# Shaping a minibinder against a bacterial thioesterase domain

The target was a thioesterase domain-containing protein from an Acidimicrobiia bacterium: MSERGRLGAPNLLPPALDVSYDADDLGHPTVTAVVCLDEAYQGPPGNVHGGYLAAMFDNLLGVLPYRLTGKKGAFTGRLTVRYRALTPLNAELVLTGRLTDVRSRRVTAAGQCHVDGRLTAEAEALFVRPAAERS

The starting binder was this 92-residue miniprotein: GDTLSITVTVESDLSDDGETATVTFTLEITIEDEDDGETITLTYTVTFRRTEDDADYAYAAFFKFGQKASNLLQAKTIEELEDALADLEDLS

Co-folded model of the target and the binder:
Amino acid sequence: MSERGRLGAPNLLPPALDVSYDADDLGHPTVTAVVCLDEAYQGPPGNVHGGYLAAMFDNLLGVLPYRLTGKKGAFTGRLTVRYRALTPLNAELVLTGRLTDVRSRRVTAAGQCHVDGRLTAEAEALFVRPAAERS
Amino acid sequence: GDTLSITVTVESDLSDDGETATVTFTLEITIEDEDDGETITLTYTVTFRRTEDDADYAYAAFFKFGQKASNLLQAKTIEELEDALADLEDLS
Repeated sequence: MSERGRLGAPNLLPPALDVSYDADDLGHPTVTAVVCLDEAYQGPPGNVHGGYLAAMFDNLLGVLPYRLTGKKGAFTGRLTVRYRALTPLNAELVLTGRLTDVRSRRVTAAGQCHVDGRLTAEAEALFVRPAAERS
Repeated sequence: GDTLSITVTVESDLSDDGETATVTFTLEITIEDEDDGETITLTYTVTFRRTEDDADYAYAAFFKFGQKASNLLQAKTIEELEDALADLEDLS
């Protein structure tokens, strides 16, 4: 069956996320995604590959700087993922994200992944917009 | 029971001209003993230089390190953890 090369690095595609937005007490955007991943995303037997979890957090949290400012061009300067438990396949995953600090060119965000109310992973990201000349 | 958490941090520092980046991966393994609260923390850091503005390279590194982190969560003993860490050393 499938060769390991099927996930070749240049063509690794994270799962598409259908997201919903809301706002926190400061009026900053928040984001939620609900997703169920099948064996195509398996890492450890029966569980989601940690690389896909990280990619999902990067994509989920990465919408927040744009939703906040309307400006593109921010990049992920740091992503930290804490894996607290294995995340099972074929289960409903709830991914959430919020902003934790807002500066003019730097924004931090935090995210969580829950399965059946149990936290399995969490993330923190720093997004940076480079100091470009009058762009 | 005891708790095991794995933290992977990726940091990119772009050069002023955007042509190179220093990418640092840090893996931190924390075991917290439920009975006495003792914490054992192991830290591994790998740094390499990227000469292209290729975001795909960062994603590939995330997949490699994220998989290692997920595999470490299967360890039930210190010996199993040490065996899994030996595989991680091959990344250098």

The site on the target comprised a strand from Phe75 to Tyr83, a helical patch around Gly50 and Ala55, and loop residues including Pro44, His49 and Arg84 to Leu86. Every structure and binding effect here was computed, not measured, and could be mistaken.

Each design was made from the best one so far, the incumbent, and compared with it. The first incumbent was the starting binder, which the modelling could not place reliably on the target.

## 1. S12I

With S12I, predicted binding held steady. The change put a branched hydrocarbon in place of a small polar side chain on the binder's first strand. Neither version settled into a trustworthy position, so there were no contacts to compare, and Ser12 stayed.

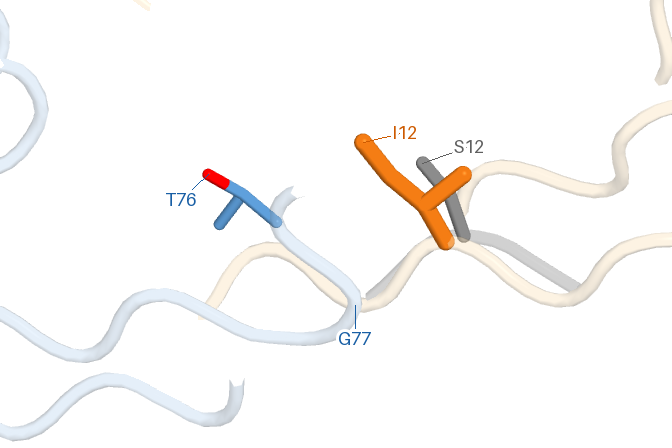
S12I near target Thr76 and Gly77, with the old side chain gray, the new one orange and target residues blue. The close-ups each come from a single predicted structure, whose polar contacts are dashed; a bond that most other predictions lack is treated as absent in the text.

## 2. Q67E

With Q67E, the modelled association with the target seemed unchanged. This added a negative charge to the binder's first helix at almost constant size. Placement remained uncertain, and the change was set aside.

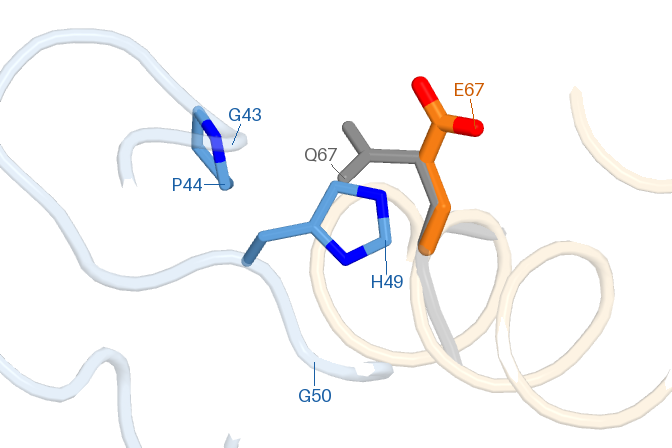
Q67E with target Gly43, Pro44, His49 and Gly50.

## 3. I6V/V10M

I6V/V10M appeared beneficial to predicted binding, and a definite docking arrangement emerged. On the binder's first strand, Val6 hydrogen-bonded backbone to backbone with target Tyr83. Binder Met10 did likewise with target Leu79 and also rested against Thr76.

This was strand pairing, with the binder extending the target's sheet. Such bonds need no particular side chain, so the changes may have helped by letting the strands fit together. Neither could be credited alone, and both entered the incumbent.

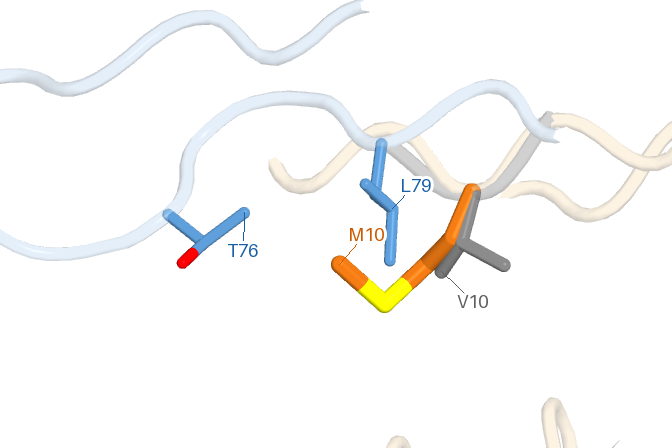
V10M beside target Thr76 and Leu79.

## 4. S70H

For S70H, the computed call was worse. Ser70, on the binder's helix, had lain against target Pro44 and hydrogen-bonded to the backbone of Gly50. With histidine, the binder could no longer be placed reliably. The ring was probably too bulky for a spot where a short hydroxyl side chain reached the target's main chain. Ser70 was retained.

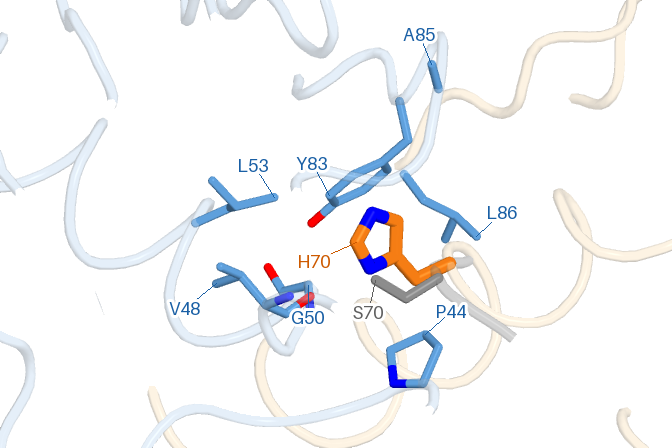
S70H among target Pro44, Val48, Gly50, Leu53, Tyr83, Ala85 and Leu86.

## 5. S5E/F63T

S5E/F63T was predicted to make the binder hold the target less well. On the strand, binder Ser5 had touched target Arg82, whereas Glu5 formed a salt bridge with Arg84. On the helix, binder Phe63 had nestled against target Leu12, His49, Gly51 and Tyr52, whereas Thr63 only grazed His49 and Gly51.

Binder Gln67 also gained a hydrogen bond to target His49. The lost aromatic packing plausibly outweighed the polar gains, although the changes were not separated. Both were dropped.

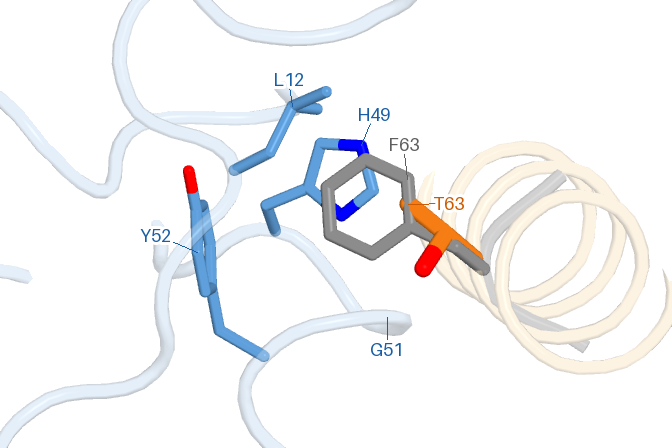
F63T with target Leu12, His49, Gly51 and Tyr52.

## 6. Q67E

With Q67E, now made in a docked binder, predicted binding improved. Glutamate leaned on target His49 just as glutamine had, while binder Leu73 lost its contact with target Arg84. A carboxylate could suit a neighboring histidine, but no new bond showed this.

Glu67 was carried forward. Its neutral result in design 2 suggested that a change's value could stay hidden until the binder had a defined position.

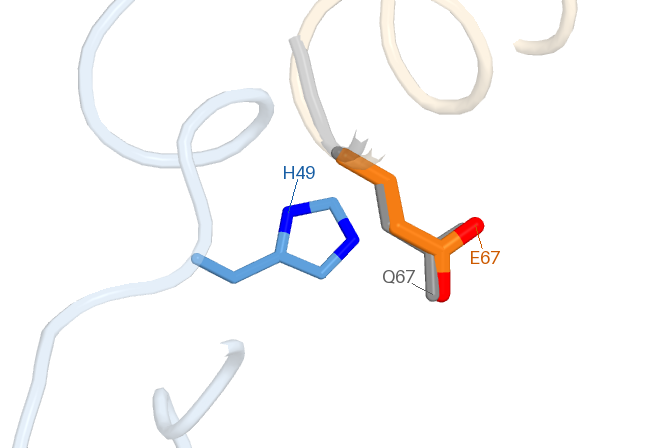
Q67E next to target His49.

## 7. L4Q/Y59I

With L4Q/Y59I, the modelled association seemed to deteriorate sharply. Binder position 4, on the strand, only brushed target Arg84 before and after. Position 59, on the helix, had no persistent target contact as tyrosine or isoleucine.

The contacts therefore left the drop unexplained. One possibility was poorer support for the binder's own fold, since isoleucine is not a strong helix former. The incumbent stood.

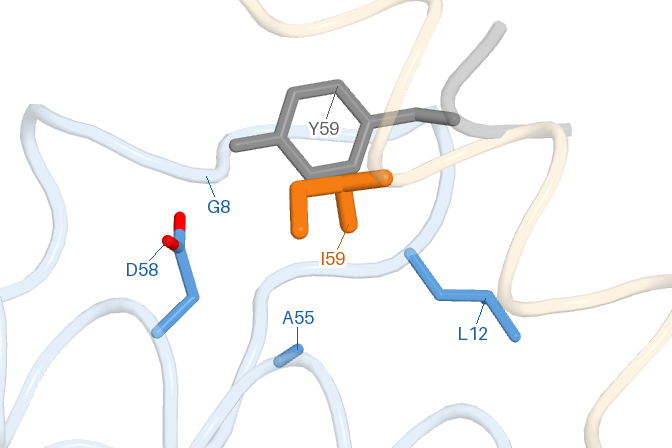
Y59I with target Gly8, Leu12, Ala55 and Asp58.

## 8. V8I

V8I appeared detrimental to predicted binding. Like the valine, binder Ile8 paired its backbone with target Val81 and packed against Tyr83. Binder Tyr59 even gained a hydrogen bond to target Asn59. No lost contact accounted for the result, though the extra carbon may have crowded a snug fit between the strands. Val8 stayed.

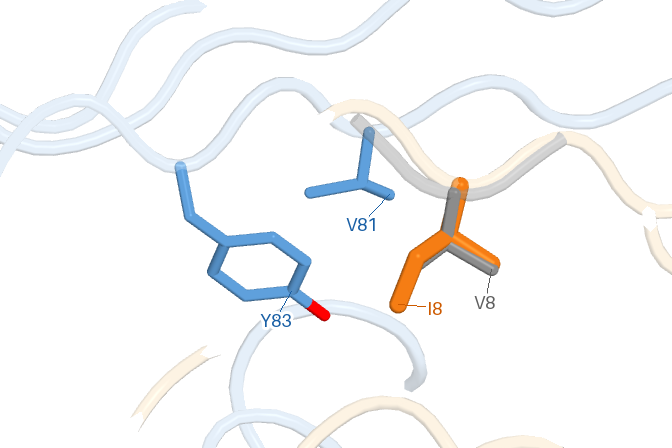
V8I against target Val81 and Tyr83.

## 9. L4T/T7Q/E67V

For L4T/T7Q/E67V, the computed call was far worse. In the incumbent, binder Leu4 had skimmed target Arg84, Thr7 had packed against Arg82, and Glu67 had met His49. Afterward, no dependable docking remained.

Trading strand-friendly threonine for glutamine, or putting valine into a helix, could each have unsettled the interface. The blame could not be divided, and all three changes were discarded.

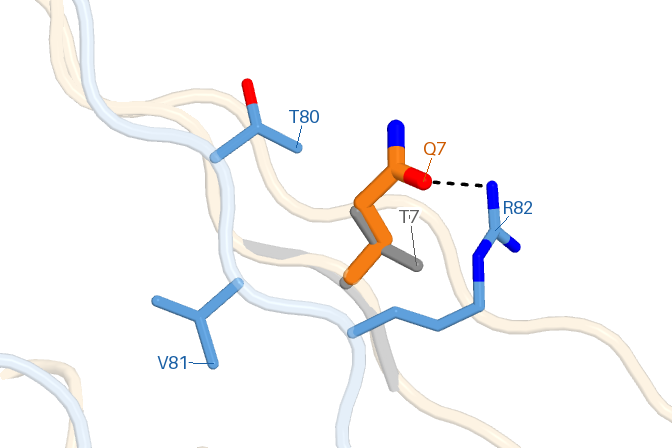
T7Q with target Thr80, Val81 and Arg82.

## 10. Y59D/G66T

Y59D/G66T was expected to make the binder attach less well. Both changes lay on its helix, where position 59 again had no lasting target contact. Binder Gly66 had lightly touched target Gly50, Gly51 and Tyr83, while Thr66 hydrogen-bonded to the backbone of Gly51.

The added bond did not bring a net gain. Threonine may have taken up room needed for close approach, or aspartate may have been disfavored near target Asp58. Neither change was kept.

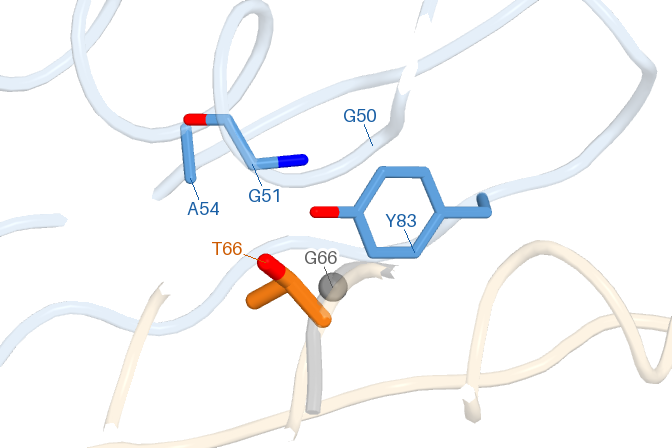
G66T with target Gly50, Gly51, Ala54 and Tyr83.

## 11. S70T/Q74A

With S70T/Q74A, predicted binding strengthened. Binder Thr70 preserved serine's hydrogen bond to the target Gly50 backbone and its contact with Pro44, while adding packing against Gly50 and Tyr83. A helical turn later, binder Ala74 kept glutamine's contact with target Pro44 and also met Leu86.

Unlike histidine in design 4, threonine retained the hydroxyl and added only a methyl group. That, together with the compact alanine, plausibly suited this largely nonpolar patch. The pair joined the incumbent.

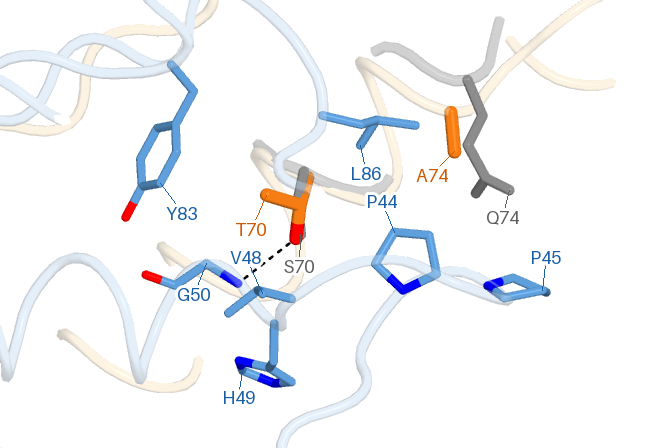
S70T and Q74A with target Pro44, Pro45, Val48, His49, Gly50, Tyr83 and Leu86.

## 12. S5V/E34L/V46S

With S5V/E34L/V46S, the modelled association seemed to improve. Binder Ser5, which by then both touched and hydrogen-bonded to target Arg82, gave way to a valine packed against Arg84. Valine favors strands and can rest on the hydrocarbon part of arginine, which may have helped.

Binder positions 34, in a loop, and 46, on the third strand, made no sustained target contact in either version. All three changes were adopted, their separate contributions unknown.

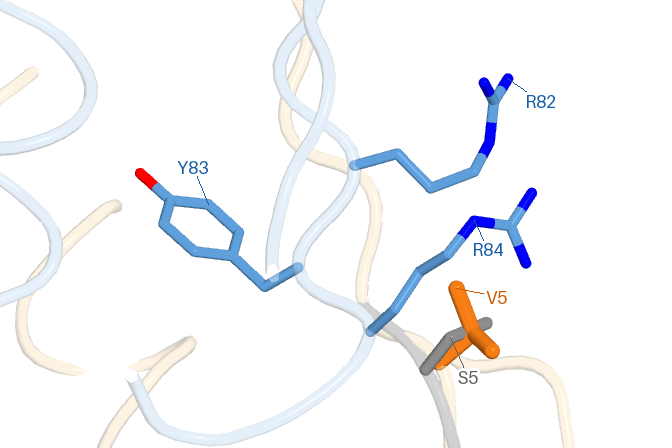
S5V beside target Arg82, Tyr83 and Arg84.

## 13. A69L

A69L appeared severely detrimental to predicted binding. Ala69 on the binder's helix had packed against target Tyr83, but leucine kept no stable target contact. The losses spread, as binder Glu67 left target His49 and Thr70 lost both its packing and its hydrogen bond with Gly50. The larger side chain probably pushed the helix out of its seat. Ala69 remained.

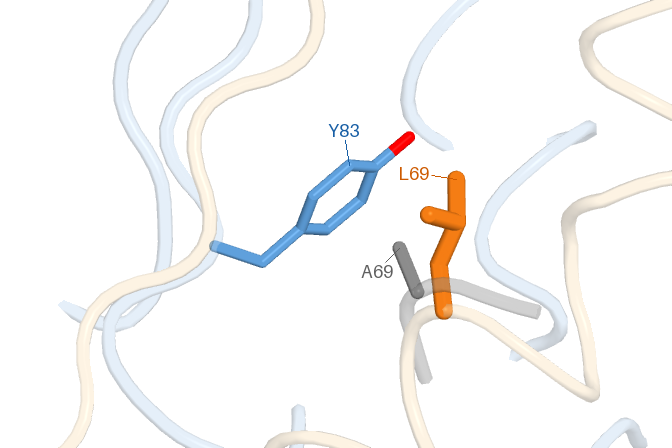
A69L with target Tyr83.

## 14. Y59H

For Y59H, the computed call was no real difference. Binder Tyr59 had by then come to rest on target Leu12, whereas His59 hydrogen-bonded to target Asp58. Binder Glu32 also gained a salt bridge with target Arg84.

Polar contacts may simply have offset the lost packing. The result was compatible with a preference for a ring here, though isoleucine and aspartate had never been tried alone. The incumbent kept Tyr59.

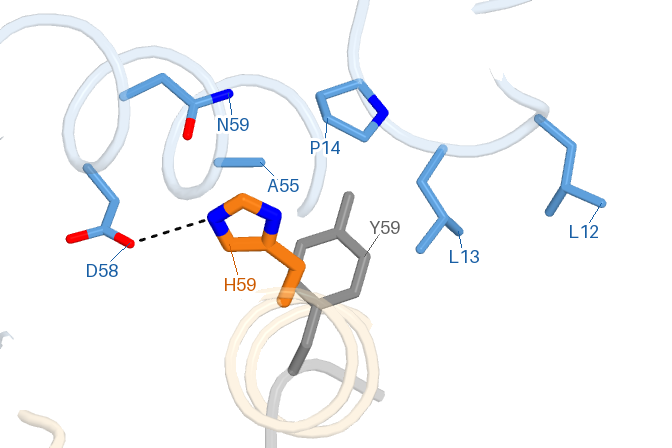
Y59H with target Leu12, Leu13, Pro14, Ala55, Asp58 and Asn59.

## 15. D53E/Y57K/F62L

D53E/Y57K/F62L was predicted to make the binder grip the target better. Binder positions 53, in a loop, and 57, on the helix, had no regular target contact before or after. Binder Phe62 had packed against target Ala54, Leu79 and Val81, while Leu62 kept only Ala54.

Meanwhile, binder Phe63 gained contact with target Ala55. A smaller neighbor may have let it settle more fully, although the other changes could have contributed. All three were carried forward.

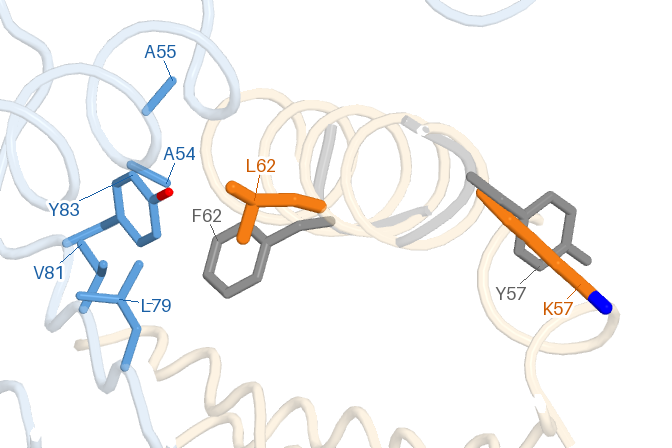
F62L and Y57K with target Ala54, Ala55, Leu79, Val81 and Tyr83.

## 16. D2F

With D2F, predicted binding improved. Neither residue, near the beginning of the binder's first strand, consistently touched the target. Elsewhere, binder Leu73 regained target Arg84 and Ala74 lost Leu86. These shifts offered no clear explanation, so any benefit was presumably indirect. Phe2 was kept.

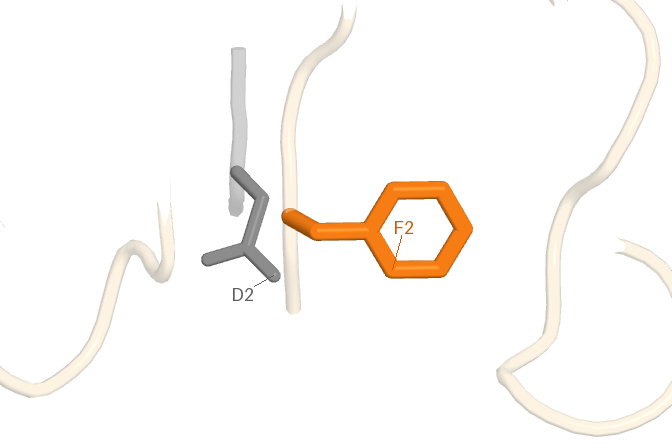
D2F, with no target residue close enough to be drawn.

## What the predictions favored

Design 16 was the best overall, with a confidently modelled interface and far better predicted binding than the start: GFTLVVTVTMESDLSDDGETATVTFTLEITIEDLDDGETITLTYTSTFRRTEEDADKAYAALFKFGEKATNLLAAKTIEELEDALADLEDLS

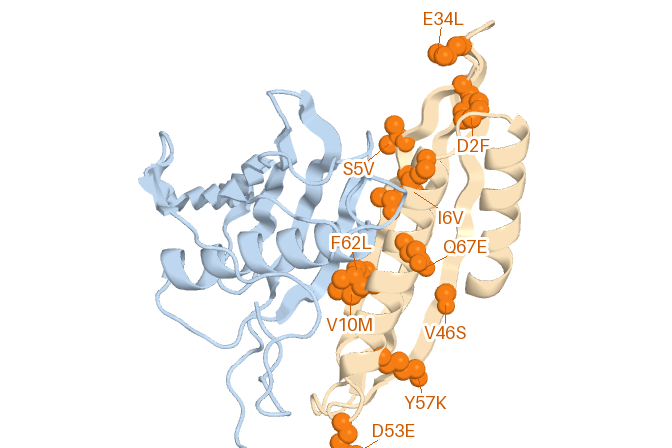
The final complex, with the target pale blue, the binder pale orange and side chains that differ from the start as orange spheres.

The predictions favored a binder strand paired along the target's sheet. The backbones of binder Val6, Val8, Met10 and Ser12 bonded to target Tyr83, Val81, Leu79 and Gly77, respectively. Polar side chains lay between them: binder Thr7 against target Arg82, Thr9 hydrogen-bonded to Thr80, and Glu11 in a salt bridge with Arg78. Binder Leu14 added nonpolar packing on target Phe75.

Alongside, the predictions favored a closely fitted helix. Binder Phe63 laid an aromatic ring across target His49, Gly51, Tyr52 and Ala55, with Leu62 on Ala54, Tyr59 on Leu13 and acidic Glu67 against His49. Small residues suited the tight spots: binder Ala69 on target Tyr83, Ala74 on Pro44, and Thr70 offering a hydroxyl to the Gly50 backbone. Binder Leu73 covered target Tyr83 through Leu86.

The predictions argued against extra bulk at binder positions 69 and 70 and, less sharply, at 8. Less certainly, because those changes came with others, they discouraged shrinking Phe63 or enlarging Gly66. In these models, a new hydrogen bond or salt bridge did not ensure a gain, and a close fit of strand and helix seemed to matter more.